# Side-chain swaps in a nanobody against a Chryseobacterium protein

The starting design is a 121-residue nanobody modelled against a cyclic nucleotide-binding domain-containing protein from Chryseobacterium.

Target sequence: METLIKSILQHVPLSPEEIAACKSFWTEKILEKGDFLLRNGEVCRYDSYIISGVVKAFCINEENGNEEILFLAIDHWWATDIASFSKQKPSIYNIQAVEKTKLLQISHQSFQKMLREKLIWFNRIYFFS

Starting nanobody: QVQLQESGGGLVQPGGSLRLSCAASGRTVSTDPVSWFRQAPGKEREFVAVANWPRGITFYADSVQGRFTVSRDDAKNTVYLQMNSLKPEDTAVYYCAIDVQDPGGINYYYWGQGTQVTVSS

This is the structural model for those sequences.
Amino acid sequence: METLIKSILQHVPLSPEEIAACKSFWTEKILEKGDFLLRNGEVCRYDSYIISGVVKAFCINEENGNEEILFLAIDHWWATDIASFSKQKPSIYNIQAVEKTKLLQISHQSFQKMLREKLIWFNRIYFFS
Amino acid sequence: QVQLQESGGGLVQPGGSLRLSCAASGRTVSTDPVSWFRQAPGKEREFVAVANWPRGITFYADSVQGRFTVSRDDAKNTVYLQMNSLKPEDTAVYYCAIDVQDPGGINYYYWGQGTQVTVSS
């Protein structure tokens, strides 16, 4: 939680009250090795931040059926298909835990509520997309 | 600025071995994931390997599994690709890359310039 809040504060100042409200929107998720956070064709419904662990992002090469690794995401990285999350459209790749991984997540619905109710957040998805 | 320089490519017979080097500056290879890709003439660039040493993680493409090994030398800020039992199908330009994520969660690579590997009799 503290690492996520520090990351947000680097982009936008928050009061103590805003920090407390921010924390309340995030829920913990544990992935065991081999668990899928996101499958190709699913809509990415969560914005996910890695507290500890490793996930792989990959697609299936249609010509040979092999996994094509796009990237690994490690501690303190985001594990979100940003295009799928922002547009609520099916993802074109997979995200799978390669070891036990602890995440903080916010649902798309909660994220939209946070923005519309004037909780003062830096919206990283619109700024960096 | 981040710079990557591959070396160690060349002409080798089938069944032979080569070791590629990727010397990095402007960013350490000890913490970020480091990848190898290759591109044969007329084909798309394809994944070869990725490693992240703090996590003890390596992945290899199926076509190279058991033949290729990624290693590093932290003192030289250099990554290696040991290629054994080389086949004509391994002929390509090989690229190293450092995997990064910006503060907004966008993933991208710092790319090297590439080194040619040719496997033929």
């Amino acid at each position: 939680m503290e690492t996520l809040i520090k990351s947000i504060l680097q982009h936008v100042p928050l009061s103590p009250e805003e920090i407390a409200a921010c924390k309340s929107f995030w829920t913990e998720k544990i992935l065991e090795k081999g668990d899928f956070l996101l499958r190709n064709g699913e809509v990415c419904r969560y914005d996910s931040y890695i507290i500890s662990g490793v996930v792989k992002a990959f697609c299936i090469n249609e010509e040979n059926g092999n996994e094509e690794i796009l990237f690994l995401a490690i501690d303190h990285w985001w594990a979100t298909d940003i295009a799928s999350f922002s547009k609520q459209k099916p993802s074109i790749y997979n995200i799978q835990a390669v070891e036990k991984t602890k995440l903080l997540q916010i649902s798309h619905q909660s994220f939209q509520k946070m923005l519309r109710e004037k909780l003062i957040w830096f919206n990283r998805i619109y700024f960096f997309s | 600025q981040v710079q990557l320089q591959e070396s160690g490519g060349g002409l080798v017979q089938p069944g032979g071995s080569l070791r590629l080097s990727c010397a990095a500056s402007g960013r350490t290879v000890s913490t970020d994931p480091v990848s190898w890709f290759r591109q044969a003439p007329g084909k798309e660039r394809e994944f070869v390997a990725v490693a992240n040493w703090p996590r003890g993680i390596t992945f290899y493409a199926d076509s190279v599994q058991g033949r290729f090994t990624v290693s590093r030398d932290d003192a030289k800020n250099t990554v290696y690709l040991q290629m054994n039992s080389l086949k004509p199908e391994d002929t390509a330009v090989y690229y190293c890359a450092i995997d990064v994520q910006d503060p907004g969660g966008i993933n991208y690579y710092y790319w090297g310039q590439g080194t040619q590997v040719t496997v033929s009799s």

Numbering runs sequentially along each chain, without an antibody scheme. All structures and binding outcomes here are computed predictions, not measurements.

The nanobody's Pro33, Val50 and Phe59 gather around target Leu72, on a strand. In CDR2, Arg55 forms salt bridges with target Asp75 and Glu99, while CDR3 hydrogen-bonds to target Leu70, Trp78 and Arg124. Each mutant is made from and compared with the reference, the best design so far.

## I106R

Problem: What is the verdict on I106R?

Solution: Neutral, with predicted binding about the same. In CDR3, Ile106 rests against target Ile82 and Phe128, whereas arginine only grazes these and Ser129. The isoleucine's hydrophobic contact seems dispensable. The reference stays.

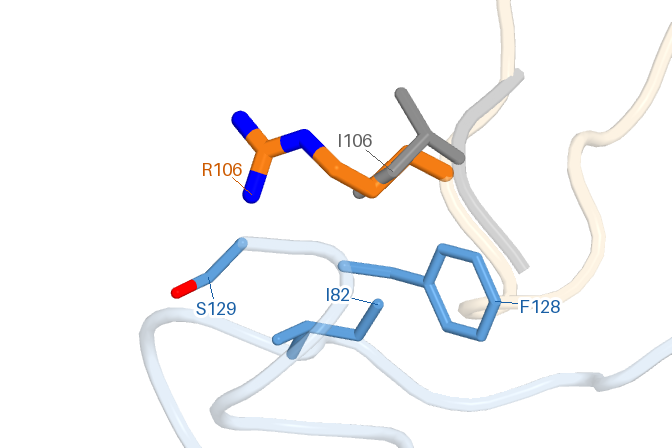
I106R beside target Ile82, Phe128 and Ser129, with the old side chain gray, the new one orange and target residues blue. Dashes in these pictures mark polar contacts in a single prediction; a bond that most other predictions lack is treated as absent in the text.

## D32E

Problem: Is binding diminished in the D32E mutant?

Solution: No, it is predicted to be undiminished. Asp32 in CDR1 brushes target Trp77, and the longer glutamate adds only a glancing touch on target Ile74. Keeping the charge at a marginal position apparently changes little, and the swap is not kept.

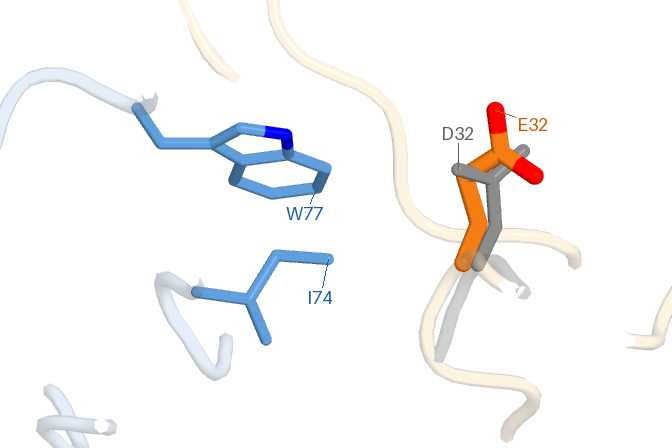
D32E with target Ile74 and Trp77.

## R55E

Problem: Is R55E a gain or a loss for binding?

Solution: A large predicted loss, so Arg55 stays. This CDR2 arginine lies against target Gly53 and Val54 and pairs with target Asp75 and Glu99. The mutant cannot be placed reliably, plausibly because glutamate turns attraction to those acids into repulsion.

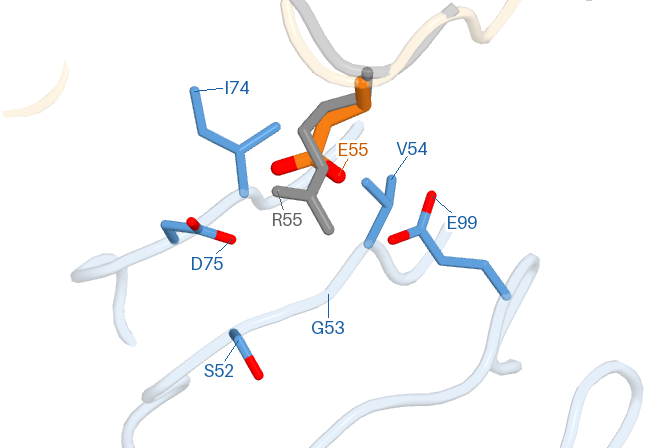
R55E laid onto the reference pose, near target Gly53, Val54, Asp75 and Glu99.

## D102G/G104L

Problem: Would D102G/G104L bind more weakly than the reference, or more strongly?

Solution: More weakly, by prediction, and both CDR3 swaps are dropped. Position 102 loses a faint touch on target Phe128. Leu104 meets target Phe127, but Gly104's backbone hydrogen bond to target Arg124 is gone. That loss may outweigh the new packing, which includes binder Asp99 against target Trp77, though neither swap is tested alone.

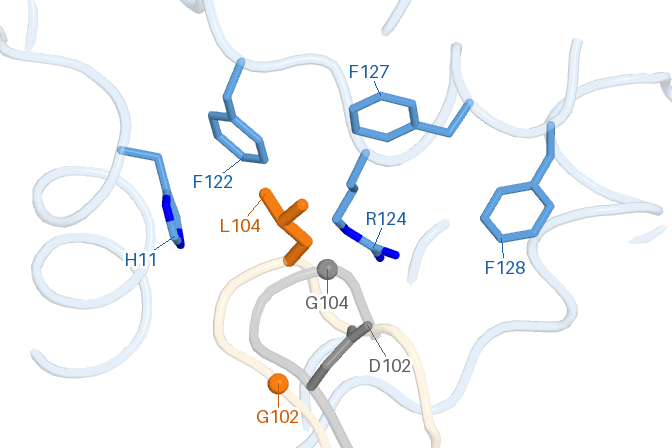
D102G/G104L with target Arg124, Phe127 and Phe128.

## I106L/N107W

Problem: A colleague thinks I106L/N107W binds more poorly than the reference. Does it?

Solution: No, predicted binding is comparable, and the reference stands. In CDR3, Leu106 holds target Ile82 but gives up Phe128. Asn107 contacts target Phe71, while tryptophan also covers target Ala73, Trp77, Ala79 and Thr80. The contacts do not explain why this broader footprint brings no gain.

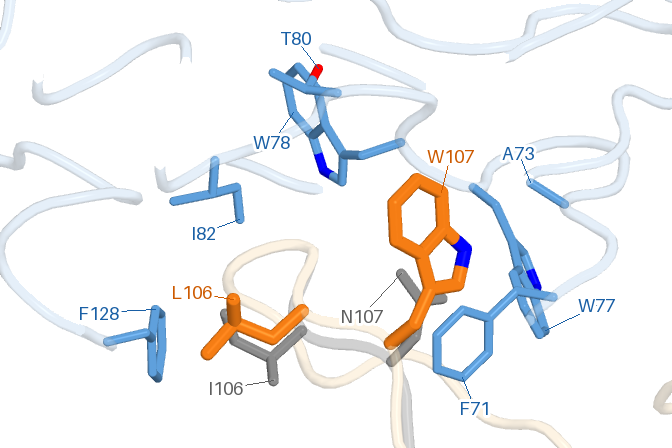
I106L/N107W with target Phe71, Trp77, Thr80, Ile82 and Phe128.

## Q101Y/I106N

Problem: What is the verdict on Q101Y/I106N?

Solution: Unfavourable, with far weaker predicted binding. In the reference's CDR3, Gln101 nestles against target Trp77 and Trp78 and hydrogen-bonds to the latter's backbone, while Ile106 meets target Ile82 and Phe128. The mutant has no dependable pose. Bulky tyrosine may be unable to reproduce that bond, but polar Asn106 could share the blame. Neither is kept.

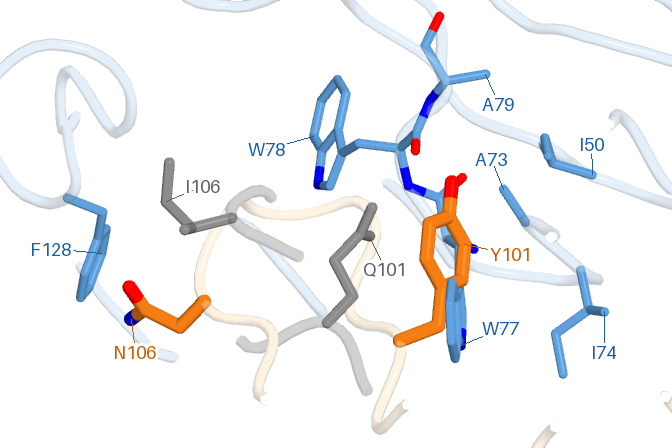
Q101Y/I106N laid onto the reference pose, near target Trp77, Trp78 and Phe128.

## N52L

Problem: Is binding diminished in the N52L mutant?

Solution: No, it is predicted to be enhanced. Asn52 in CDR2 only skims target Leu72 and Ile74, whereas leucine settles against target Val54 and Ile74. A nonpolar side chain of similar size probably suits these hydrophobic strand residues better than an amide does. Elsewhere, binder Asp99 gains a hydrogen bond to the backbone of target Leu72. This mutant becomes the reference.

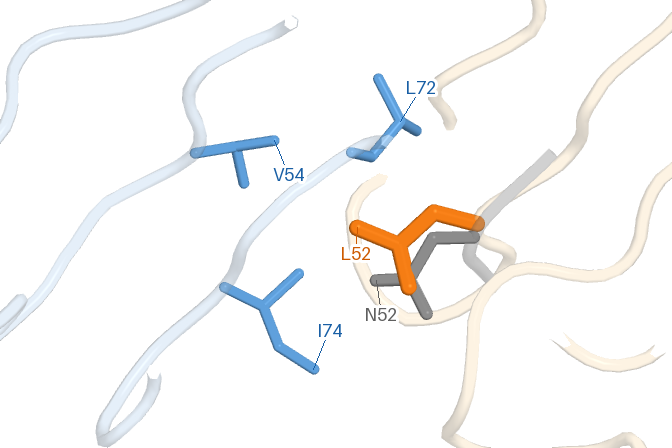
N52L with target Val54, Leu72 and Ile74.

## I57F/F59S

Problem: Is I57F/F59S a gain or a loss for binding?

Solution: Seemingly neither; the prediction is a wash, and the reference stays. In CDR2, position 57 trades target Val54 for Leu72 while retaining Val98. Ser59 gives up phenylalanine's contacts with target Lys56, Leu72 and Val98 and just reaches Ile69. The new ring may compensate for the one removed.

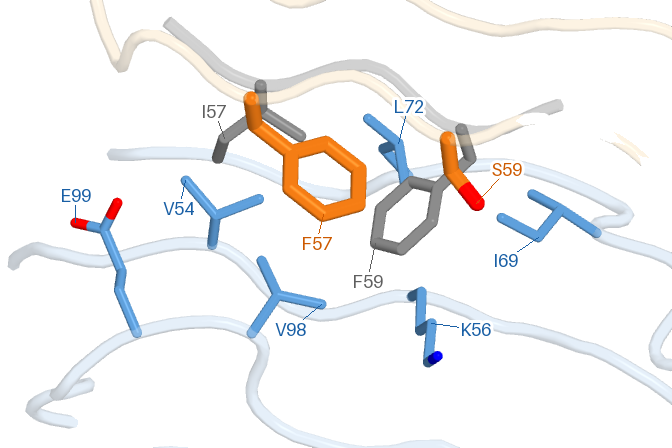
I57F/F59S with target Val54, Lys56, Leu72 and Val98.

## P33T

Problem: Would P33T bind more weakly than the reference, or more strongly?

Solution: Probably neither, as computed binding is roughly equal. Pro33 in CDR1 touches target Leu72 and Trp77. Threonine keeps only the former, and binder Leu52 loosens from target Val54 and Ile74. Why these losses cost so little is unclear. The swap is not carried forward.

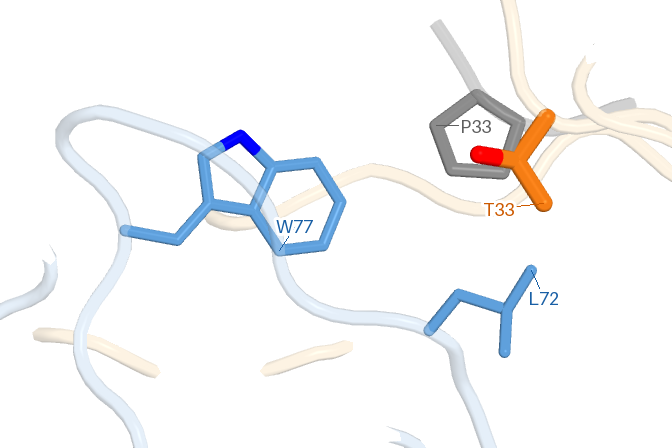
P33T with target Leu72 and Trp77.

## P33I/I106R

Problem: Is it true, as a colleague thinks, that P33I/I106R binds more poorly than the reference?

Solution: No, it is predicted to bind more strongly, and it becomes the reference. Ile33 contacts target Leu72 and Trp77, as proline does. Arg106 retains target Ile82 and exchanges Phe128 for Ser129. Since I106R alone is neutral in the starting design, a better hydrophobic fit at 33 is a reasonable guess, but P33I is not isolated and the swaps may cooperate.

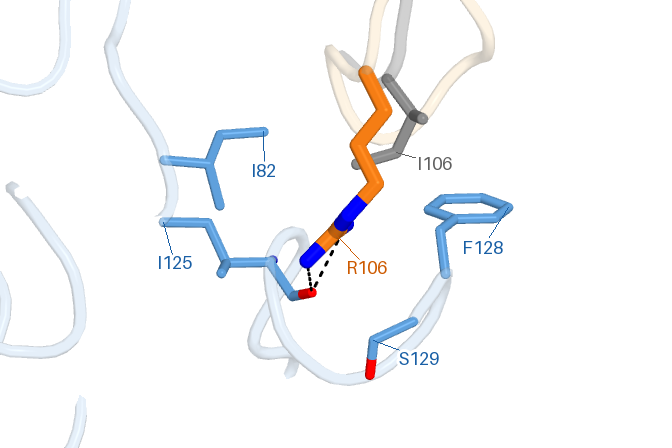
I106R with target Ile82, Ile125, Phe128 and Ser129.

## R106L/N107W

Problem: What is the verdict on R106L/N107W?

Solution: Neutral: predicted binding hardly moves, and neither swap is kept. Leu106 leans on target Phe128 in place of Ile82 and Ser129. Trp107 again spreads from target Phe71 across Ala73, Trp77, Ala79 and Thr80. In both backgrounds, with leucine at 106, that added coverage brings no apparent benefit.

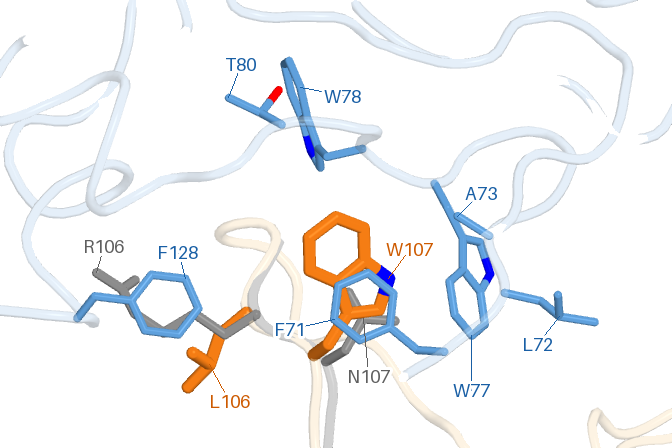
R106L/N107W with target Phe71, Ala73, Trp77, Thr80 and Phe128.

## D99L/Y108Q

Problem: Is binding diminished in the D99L/Y108Q mutant?

Solution: No, modelled binding is enhanced, and both CDR3 swaps enter the reference. Asp99 sits against target Phe71 and Trp77 and hydrogen-bonds to the backbone of target Leu72. Leucine forfeits the bond but fits against all three, probably sparing the cost of burying a charge. Binder Arg106 also gains contact with target Phe127 and a hydrogen bond to the backbone of target Asn123. Neither Tyr108 nor Gln108 engages the target consistently, although an indirect contribution remains possible.

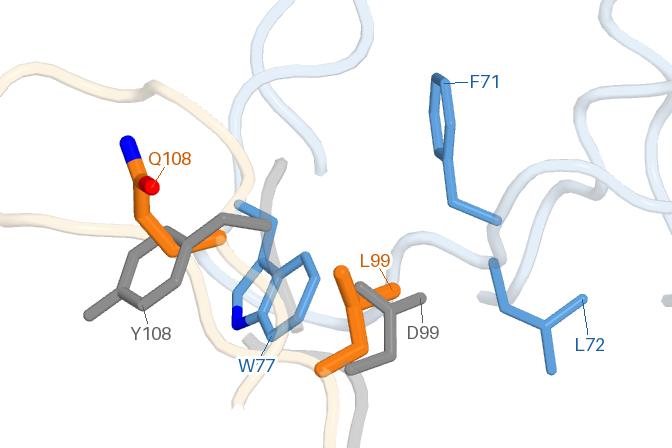
D99L/Y108Q with target Phe71, Leu72 and Trp77.

## L52P/G104R

Problem: Is L52P/G104R a gain or a loss for binding?

Solution: A large computed loss, so the reference holds. Leu52 by now only brushes target Val54 and Ile74, and proline loses even that. Arg104 keeps the backbone hydrogen bond to target Arg124 but also lies against that residue, and binder Arg106 loses its bond to target Asn123. Proline may distort CDR2, the neighbouring positive charges may repel, or both.

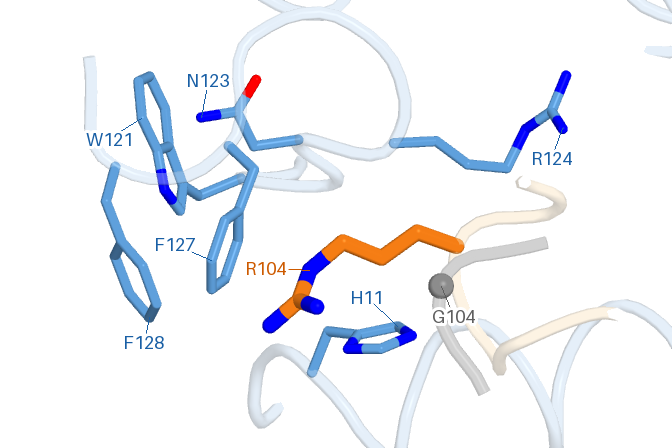
G104R with target Asn123, Arg124 and Phe127.

## I33G

Problem: Would I33G bind more weakly than the reference, or more strongly?

Solution: Far more weakly, the prediction says, and Ile33 stays. Glycine loses isoleucine's hold on target Leu72 and Trp77. Further off, binder Ile57 parts from target Val98, and binder Arg106 loses its bond to target Asn123. This single swap suggests that the side chain at 33 helps seat the whole interface, though glycine may also loosen CDR1.

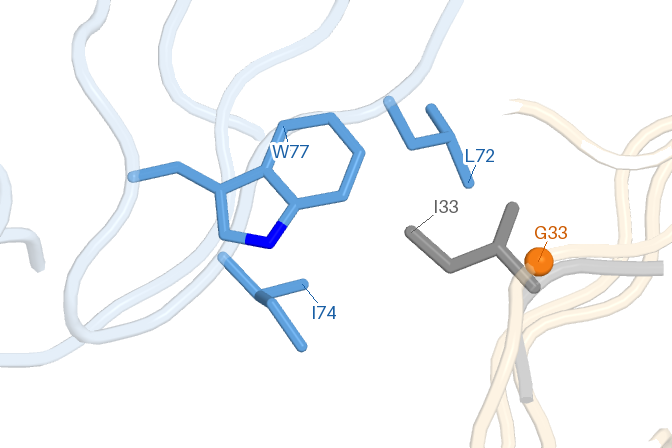
I33G with target Leu72, Ile74 and Trp77.

## I33T/G105A

Problem: A colleague thinks I33T/G105A binds more poorly than the reference. Does it?

Solution: Yes, predicted binding is far poorer, and both swaps are dropped. Thr33 lets go of target Leu72 and Trp77. In CDR3, Gly105 skims target Trp78, Ile82 and Arg124, while alanine grazes only Ser129. The hydrogen bonds from binder Gly104 and Arg106 to target Arg124 and Asn123 disappear. Threonine matches proline in an earlier background but may fall short of isoleucine, and alanine may reshape CDR3; their shares cannot be separated.

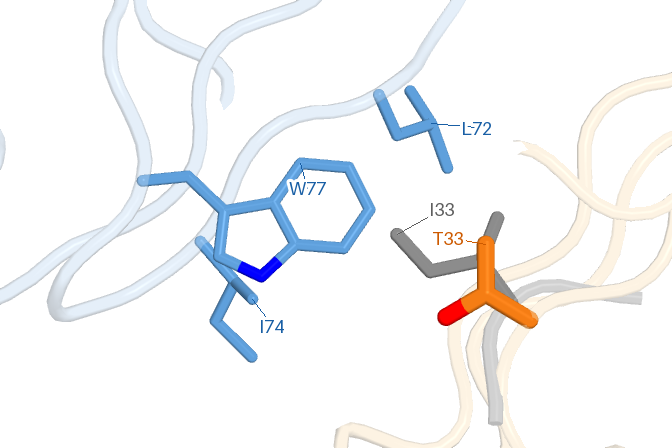
I33T with target Leu72, Ile74 and Trp77.

## G105L

Problem: What is the verdict on G105L?

Solution: Unfavourable, with weaker predicted binding, so Gly105 stays. Leucine makes fuller contact with target Trp78, and binder Phe47 regains a backbone hydrogen bond to target Glu68. Yet the CDR3 bonds to target Arg124 and Asn123 vanish, as in the Ala105 mutant. Glycine probably permits a loop shape that lines up those bonds.

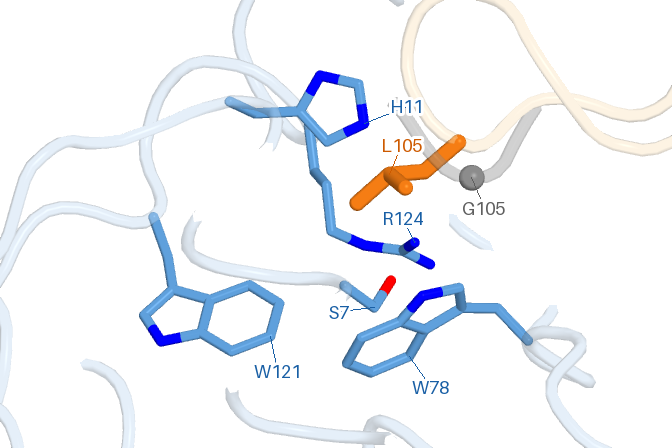
G105L with target His11, Trp78 and Arg124.

## P33I/N52L/D99L/I106R/Y108Q

The best design carries these five swaps. It is predicted to bind far better than the start, and its interface is modelled with confidence.

Final nanobody: QVQLQESGGGLVQPGGSLRLSCAASGRTVSTDIVSWFRQAPGKEREFVAVALWPRGITFYADSVQGRFTVSRDDAKNTVYLQMNSLKPEDTAVYYCAILVQDPGGRNQYYWGQGTQVTVSS

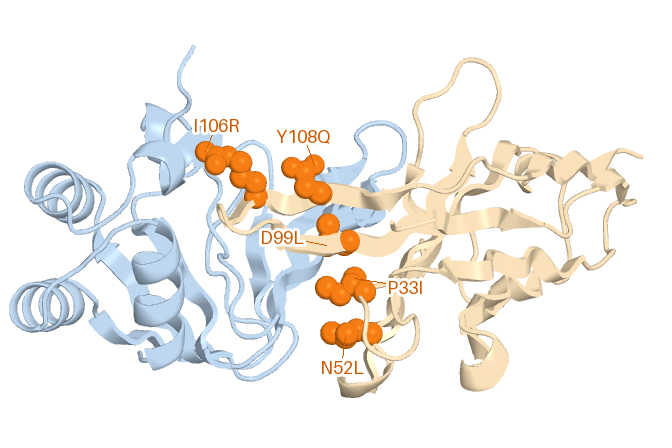
The final complex, with the target pale blue, the binder pale orange and side chains that differ from the start as orange spheres.

## What this target wants from a binder

The predictions favour aliphatic side chains over the target's hydrophobic patch: binder Ile33 and Leu99 around target Phe71, Leu72 and Trp77, with binder Leu52 near target Val54 and Ile74. Binder Val50, Ile57 and Phe59 extend this nonpolar cover.

Around it, they favour well-placed polar groups. Binder Arg55 supplies a positive charge for target Asp75 and Glu99, while binder Gln101 and Tyr109 bond to the target backbone. Binder Arg106 ends up bonding to the backbone of target Asn123 and Ile125, though that position appears tolerant. Glycines at binder positions 104 and 105 seem to suit the approach to target Arg124.

In the binder, the predictions argue against an acid at 55, glycine at 33 and bulk at 105. Less certainly, since the evidence comes from paired swaps, they disfavour proline at 52, tyrosine at 101 and large residues at 104. Extra contact alone, as with binder Trp107, is no assurance of better predicted binding.